# Reading a nanobody's interface with the toxin HigB-1

The target, the bacterial toxin HigB-1: MIGSFKEGETGSLCRFYQYDELSGDIPMMITRQLRRKLSILAAASSERSLFQPRSNNYERLSGVLEGWSSIRINIQWRLIFRWREGVAYDVYLDPHKY

The starting nanobody: EVQLVESGGGLVQPGGSLRLSCAASGGTIRNYNTGWFRQAPGKEREFVAAINGFNGVTAYADSVKGRFTISADNSKNTAYLQMNSLKPEDTAVYYCAKLNPGGRNDWGQGTLVTVSS

Computed backbone of the complex, before any changes:
Amino acid sequence: MIGSFKEGETGSLCRFYQYDELSGDIPMMITRQLRRKLSILAAASSERSLFQPRSNNYERLSGVLEGWSSIRINIQWRLIFRWREGVAYDVYLDPHKY
Amino acid sequence: EVQLVESGGGLVQPGGSLRLSCAASGGTIRNYNTGWFRQAPGKEREFVAAINGFNGVTAYADSVKGRFTISADNSKNTAYLQMNSLKPEDTAVYYCAKLNPGGRNDWGQGTLVTVSS
Repeated sequence: MIGSFKEGETGSLCRFYQYDELSGDIPMMITRQLRRKLSILAAASSERSLFQPRSNNYERLSGVLEGWSSIRINIQWRLIFRWREGVAYDVYLDPHKY
Repeated sequence: EVQLVESGGGLVQPGGSLRLSCAASGGTIRNYNTGWFRQAPGKEREFVAAINGFNGVTAYADSVKGRFTISADNSKNTAYLQMNSLKPEDTAVYYCAKLNPGGRNDWGQGTLVTVSS
């Protein structure tokens, strides 16, 4: 379940998820996969359910991102969130090079 | 802050049904995500179900899928949890919550559900 977005309800990711609105902050090339990954995250009720599909590459992050988790969109992009009690909080889109 | 009041808990036999209510004030349930959680004695609180008040997207714990249904009535500013085919393992205090940034949720006081023969 997606509980909140890091940039709030007026942020581009929340508006993309809620209204299917595309802004310049979201690369057009990833929108299909981003929508798929958001749907997976929204329907998830346990951390273990995020291990599938394997393309998620679910990770608990460390260092400065301790307490955050990620799922992979593609080779350059991931969703980062805080997973707590079946809910993904403060979800944001992160440019990450794998 | 949103105030949440759960109701509808009680004693029920295995295989029975209950409907829990979560009445909200100080906020509009259409504008946020509402969750149901439960805590059995000696266990950690666990997710049960949630609904996005705006788009109606739902999520369920695997243990309750097909048995429980979350819904919202915007005219009454109330969320519901319909619990069917109840099992002894469903015995817990049930809490509703408004899901907030940082996981700093607004919580109700809870309603006790006991499933026993």

The site combined the target's N-terminus (Met1 to Ser4), Glu9, a helical stretch from Tyr17 to Tyr19, Ala42 to Ser45, and the strands and loops from Arg84 to Asp90. The nanobody met it with its framework and all three binding loops, CDR1, CDR2 and CDR3. Residues are numbered sequentially along each chain, not by an antibody scheme. All structures and outcomes here are computed predictions, with no experiment behind them.

## T28A and L99I

The predicted affinity conferred by T28A and L99I exceeded that of the starting design. In CDR3, the binder's Leu99 had packed against the target's Gly3 and Val87. Ile99 kept both and added Tyr89, perhaps because its earlier branch point suited this hydrophobic patch. Position 28 in CDR1 had no lasting target contact as either residue. Ile99 offered the more visible explanation, though neither replacement was tested alone. Both went into the running best.

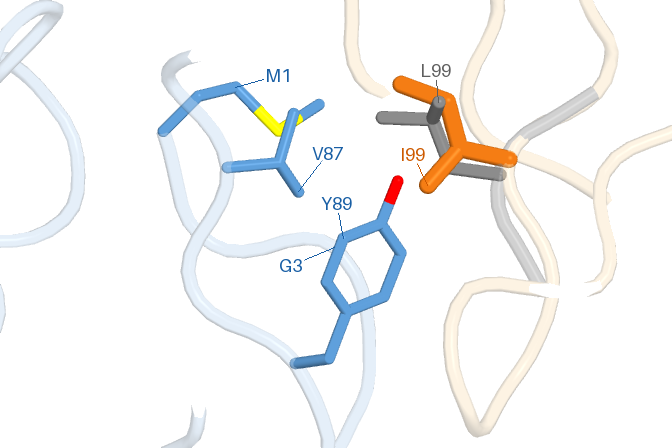
L99I, with the old side chain in gray, the new one in orange, and the target's Met1, Gly3, Val87 and Tyr89 in blue. Dashes in these pictures mark polar contacts in a single prediction; a bond that most other predictions lack is treated as absent in the text.

## V57N and G102S

Carrying V57N and G102S, the modelled complex appeared far less stable than the running best. In CDR2, Asn57 turned a glancing contact with the target's Tyr17 into a hydrogen bond. In CDR3, however, Ser102 lost the backbone hydrogen bond that glycine had made to the target's Asp90.

The binder's Pro101 gained a backbone bond to the target's Ser4, but Asn33 and Ile99 lost hold of the target's Gly3, and Asn105 of its Tyr89. This suggested a wider shift that one replacement or both could have caused.

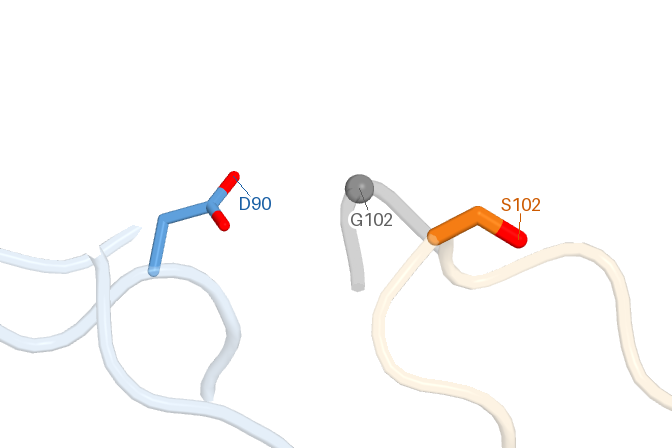
G102S beside the target's Asp90.

## N105L

Put simply, N105L was predicted to make the binder stick much less tightly. Asn105 in CDR3 had hydrogen-bonded to the target's Tyr89, and with leucine there, no reliable binding pose emerged. Leucine is similar in size but has no polar side-chain atoms, so losing that bond was a plausible cause.

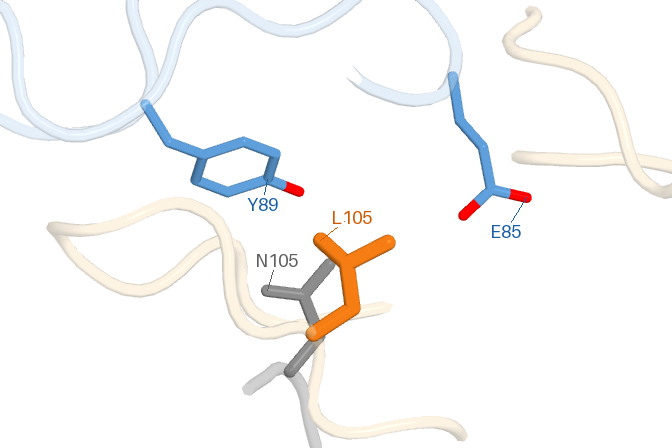
N105L laid onto the earlier pose, near the target's Glu85 and Tyr89.

## N105D

The computed affinity with N105D fell far short of the running best's, and the binder's placement was again uncertain. Aspartate keeps asparagine's shape and could still accept a hydrogen bond from the target's Tyr89. But it cannot donate one, and it brings negative charge to a site containing the target's Glu85 and Asp90. The neutral amide itself seemed to matter.

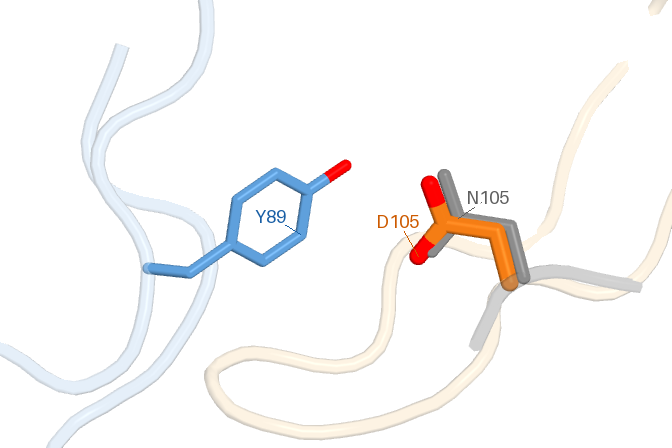
N105D laid onto the earlier pose, beside the target's Tyr89.

## T34W

With T34W, the predicted complex appeared more stable than the running best. Thr34 in CDR1 had made no steady target contact, and Trp34 only grazed the target's Met1, too little to explain the gain. The large ring may have supported the loop from within the nanobody, next to the contact residue Asn33. T34W was carried forward, joining T28A and L99I.

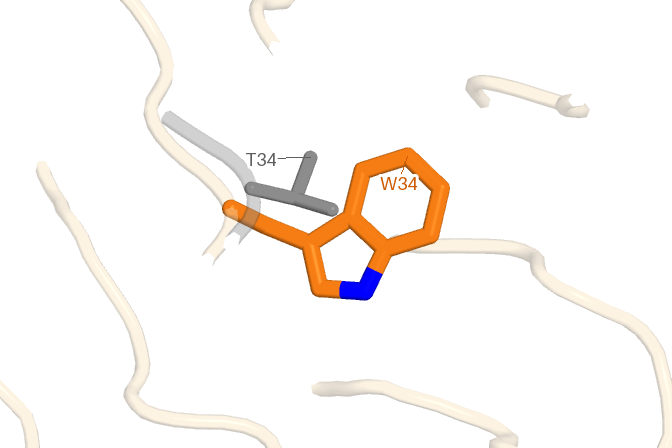
T34W, with no target residue close enough to be drawn.

## G103P and N105H

Together, G103P and N105H were expected to loosen the binder's hold greatly. In CDR3, Gly103 had brushed the target's Arg84 and Tyr89, while Asn105 had bonded to Tyr89. This candidate could not be placed with confidence. Proline restricts the backbone, and histidine holds its polar atoms differently from an amide, so either could have upset the loop.

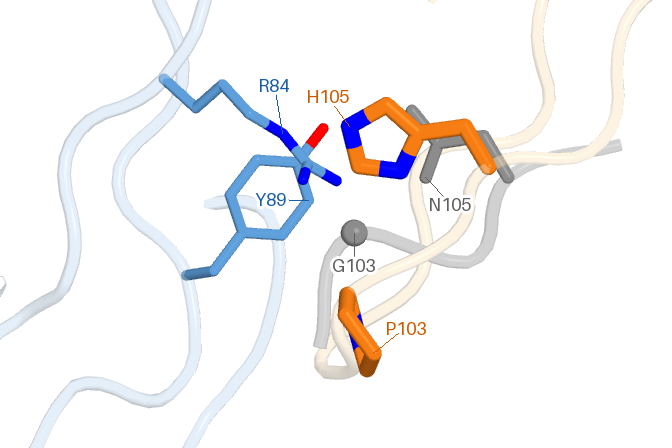
G103P and N105H laid onto the earlier pose, near the target's Arg84 and Tyr89.

## R30K and F54A

The predicted affinity conferred by R30K and F54A roughly equalled that of the running best. In CDR1, Arg30 had formed a salt bridge with the target's Glu9, which the shorter lysine did not maintain. In CDR2, Phe54 had packed on the target's Gln18, whereas alanine only skimmed Gln18 and Tyr19. Neither original contact seemed essential, although opposing effects could have cancelled. The running best was unchanged.

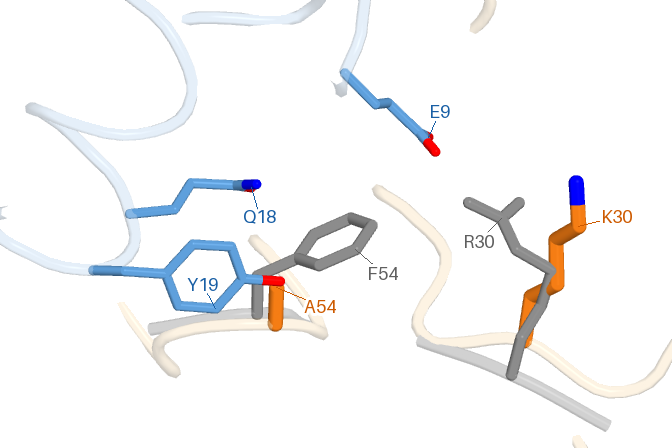
R30K and F54A with the target's Glu9, Gln18 and Tyr19.

## I51A and N52E

Carrying I51A and N52E in CDR2, the computed complex looked much less stable than the running best. Position 51 touched the target's Met1 only lightly, before and after. Asn52 had hydrogen-bonded to the target's Gln18, while the longer Glu52 bonded to Tyr17 instead and packed on Tyr17 and Met1. The cost may have come from losing the Gln18 bond, adding charge, or removing isoleucine's bulk from the nanobody's own packing.

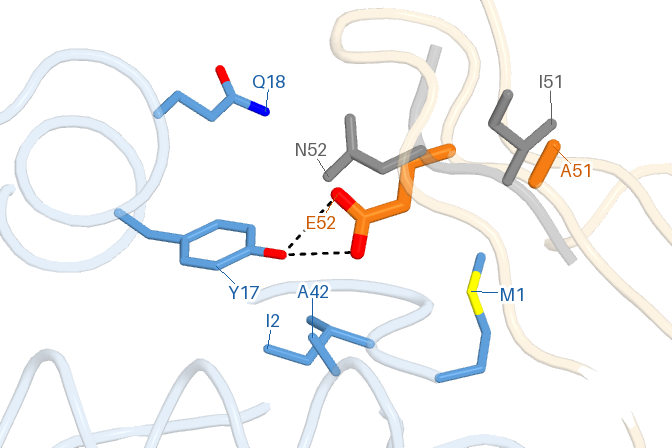
I51A and N52E near the target's Met1, Tyr17 and Gln18.

## N52R

On its own, N52R made the binder stick far less tightly in the prediction. Arg52 reached the target's Glu9 and formed a salt bridge, but gave up the hydrogen bond to Gln18. Since both longer, charged residues tried here had abandoned Gln18, the position seemed to favor a short, neutral, polar side chain.

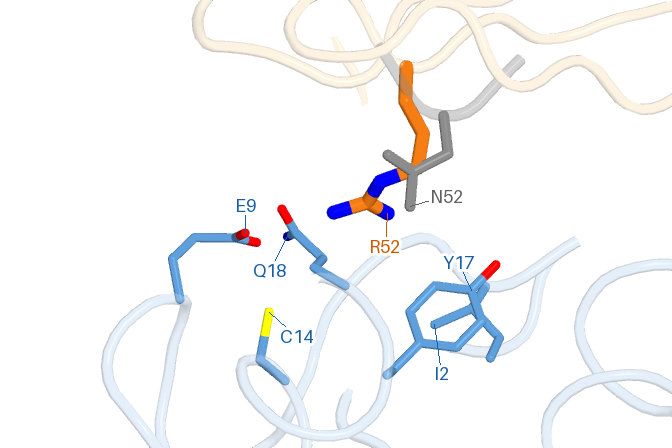
N52R with the target's Glu9, Tyr17 and Gln18.

## N33L and N105L

The modelled affinity with N33L and N105L trailed that of the running best by a wide margin, and no dependable pose was found. In CDR1, Asn33 had packed on the target's Met1 and hydrogen-bonded to the backbone of Gly3. Leucine side chains could replace neither that bond nor Asn105's bond to Tyr89. Because N105L had already been damaging alone, this candidate revealed little about position 33.

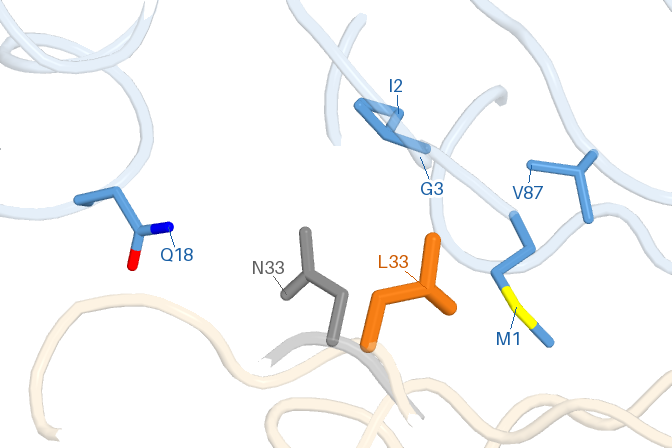
N33L near the target's Met1, Ile2 and Gly3.

## I99S

With I99S, the predicted complex appeared far less stable than the running best, and its geometry was unresolved. The binder's Ile99 had packed against the target's Gly3, Val87 and Tyr89. Small, polar serine would probably leave a gap there. Leucine and isoleucine had both occupied this patch, pointing to a need for hydrophobic bulk.

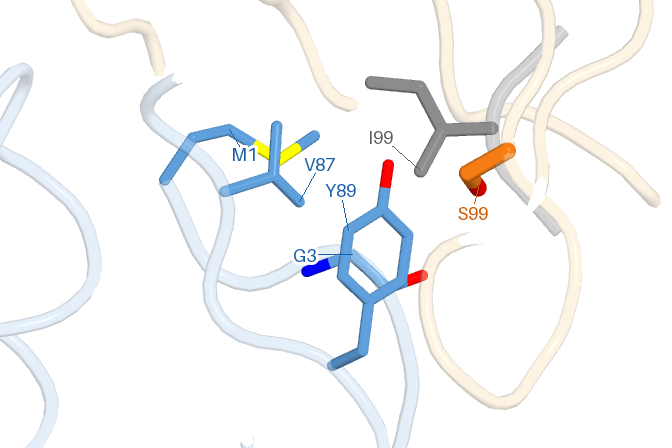
I99S laid onto the earlier pose, facing the target's Met1, Gly3, Val87 and Tyr89.

## N55Y

In short, N55Y was predicted to weaken the binder's grip sharply. In the running best, Asn55 in CDR2 rested against the target's Tyr17. With tyrosine, the nanobody found no convincing position. Two aromatic rings can stack well, but this one may have been too large for the space beside the helix, or ill suited to the loop's turn.

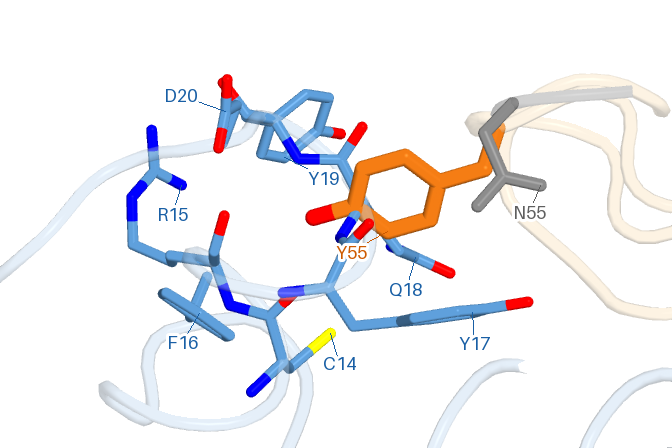
N55Y laid onto the earlier pose, near the target's Tyr17, Gln18 and Tyr19.

## R30K and N33D

The expected affinity conferred by R30K and N33D lay far below that of the running best, with no trustworthy pose. The binder's Arg30 had paired with the target's Glu9, and Asn33 had contacted Met1 and the Gly3 backbone. R30K had been tolerated alongside F54A, so suspicion fell mainly on Asp33, which is charged and cannot donate a side-chain hydrogen bond to a backbone carbonyl.

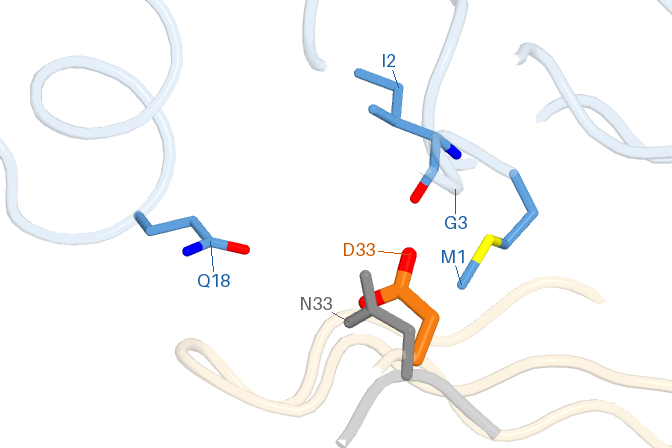
N33D laid onto the earlier pose, near the target's Met1, Ile2 and Gly3.

## N52Y and F54N

Carrying N52Y and F54N, the modelled complex appeared less stable than the running best. The binder adopted a different pose, and both CDR2 positions lost the target's Gln18. Tyr52 instead hydrogen-bonded to the backbone of the target's Met1, Ala44 and Gly86 and packed on Ala44 and Ser45, while Asn54 had no lasting contact. These new bonds belonged to another arrangement and apparently did not repay what was lost.

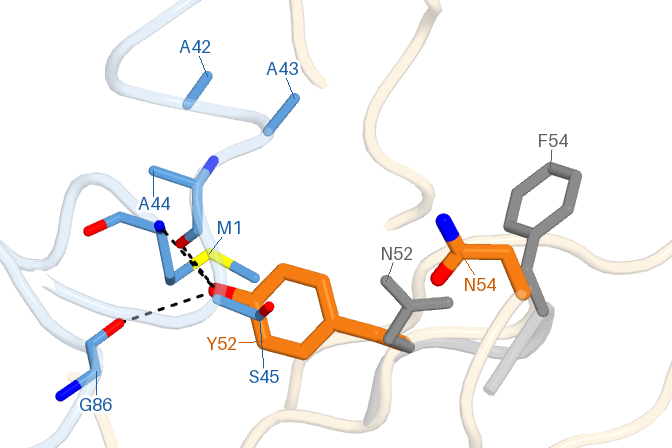
N52Y and F54N, with the old binder laid onto the new pose, near the target's Met1, Ala44, Ser45 and Gly86.

## F54L and G102A

Put simply, F54L and G102A left the binder predicted to stick about as tightly as before. In CDR2, Leu54 only brushed the target's Gln18 and Tyr19, again suggesting that the phenylalanine ring was dispensable. In CDR3, Ala102 kept the backbone bond to the target's Asp90 and added one to Arg84. Glycine was thus not strictly required, and the earlier loss with Ser102 may have reflected its hydroxyl or the accompanying V57N. Neither replacement was carried forward.

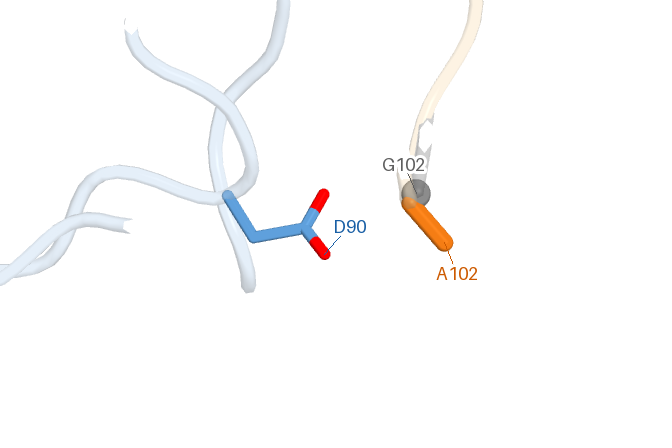
G102A beside the target's Asp90.

## I51F and G103L

The computed affinity with I51F and G103L was far lower than that of the running best. Phe51 in CDR2 grazed the target's Met1, as isoleucine had. Leu103 in CDR3 packed on the target's Arg84 and Tyr89, which glycine had only brushed, but the binder's Ala59 lost contact with the target's Ala43. The extra bulk at either position may have nudged the binder out of place.

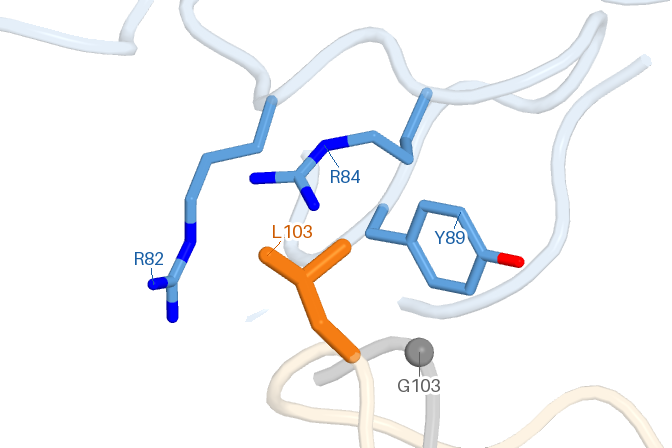
G103L near the target's Arg82, Arg84 and Tyr89.

## What HigB-1 wants from a binder

The best design overall carried T28A, T34W and L99I. It was predicted to bind far better than the starting nanobody, with a confidently modelled interface.

Its sequence: EVQLVESGGGLVQPGGSLRLSCAASGGAIRNYNWGWFRQAPGKEREFVAAINGFNGVTAYADSVKGRFTISADNSKNTAYLQMNSLKPEDTAVYYCAKINPGGRNDWGQGTLVTVSS

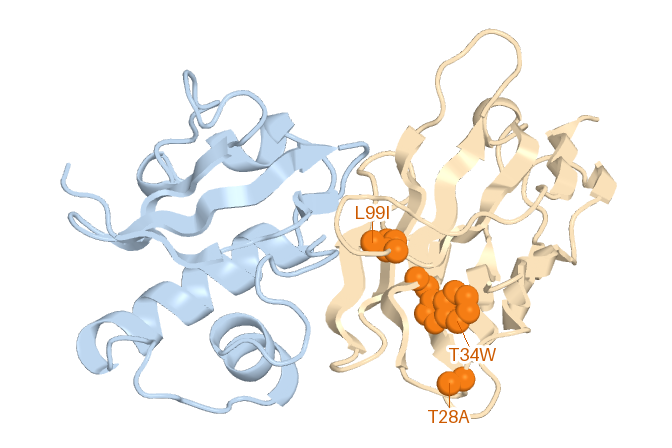
The whole final complex, with the target in pale blue, the binder in pale orange, and the side chains that differ from the start as orange spheres.

The predictions favored hydrophobic bulk at binder position 99, with isoleucine against the target's Gly3, Val87 and Tyr89. They also favored compact, neutral asparagines: Asn105 bonding to Tyr89, Asn52 bonding to Gln18, Asn55 resting on Tyr17 and, less directly tested, Asn33 bonding to the Gly3 backbone. Glycine or alanine at 102 preserved the backbone bond to Asp90. Tryptophan helped at 34 despite hardly meeting the target, while positions 30 and 54 seemed more forgiving.

The framework supplied contacts that no candidate tested. The binder's Phe37 and Arg45 met the target's Glu85 through packing and a salt bridge, Phe47 covered Met1, Ser45, Gly86 and Val87, and the Tyr60 backbone bonded to Ser45. Nearby in CDR2, Ala50 and Ala59 lay against Met1.

The predictions argued against swapping those asparagines for charged or bulky residues, and against a small polar residue at 99. Replacing Ile51 or Gly103 also looked risky, though both were changed only in pairs. Several candidates gained a hydrogen bond, a salt bridge or extra packing and still lost predicted affinity, so a new contact is best judged alongside whatever it displaces.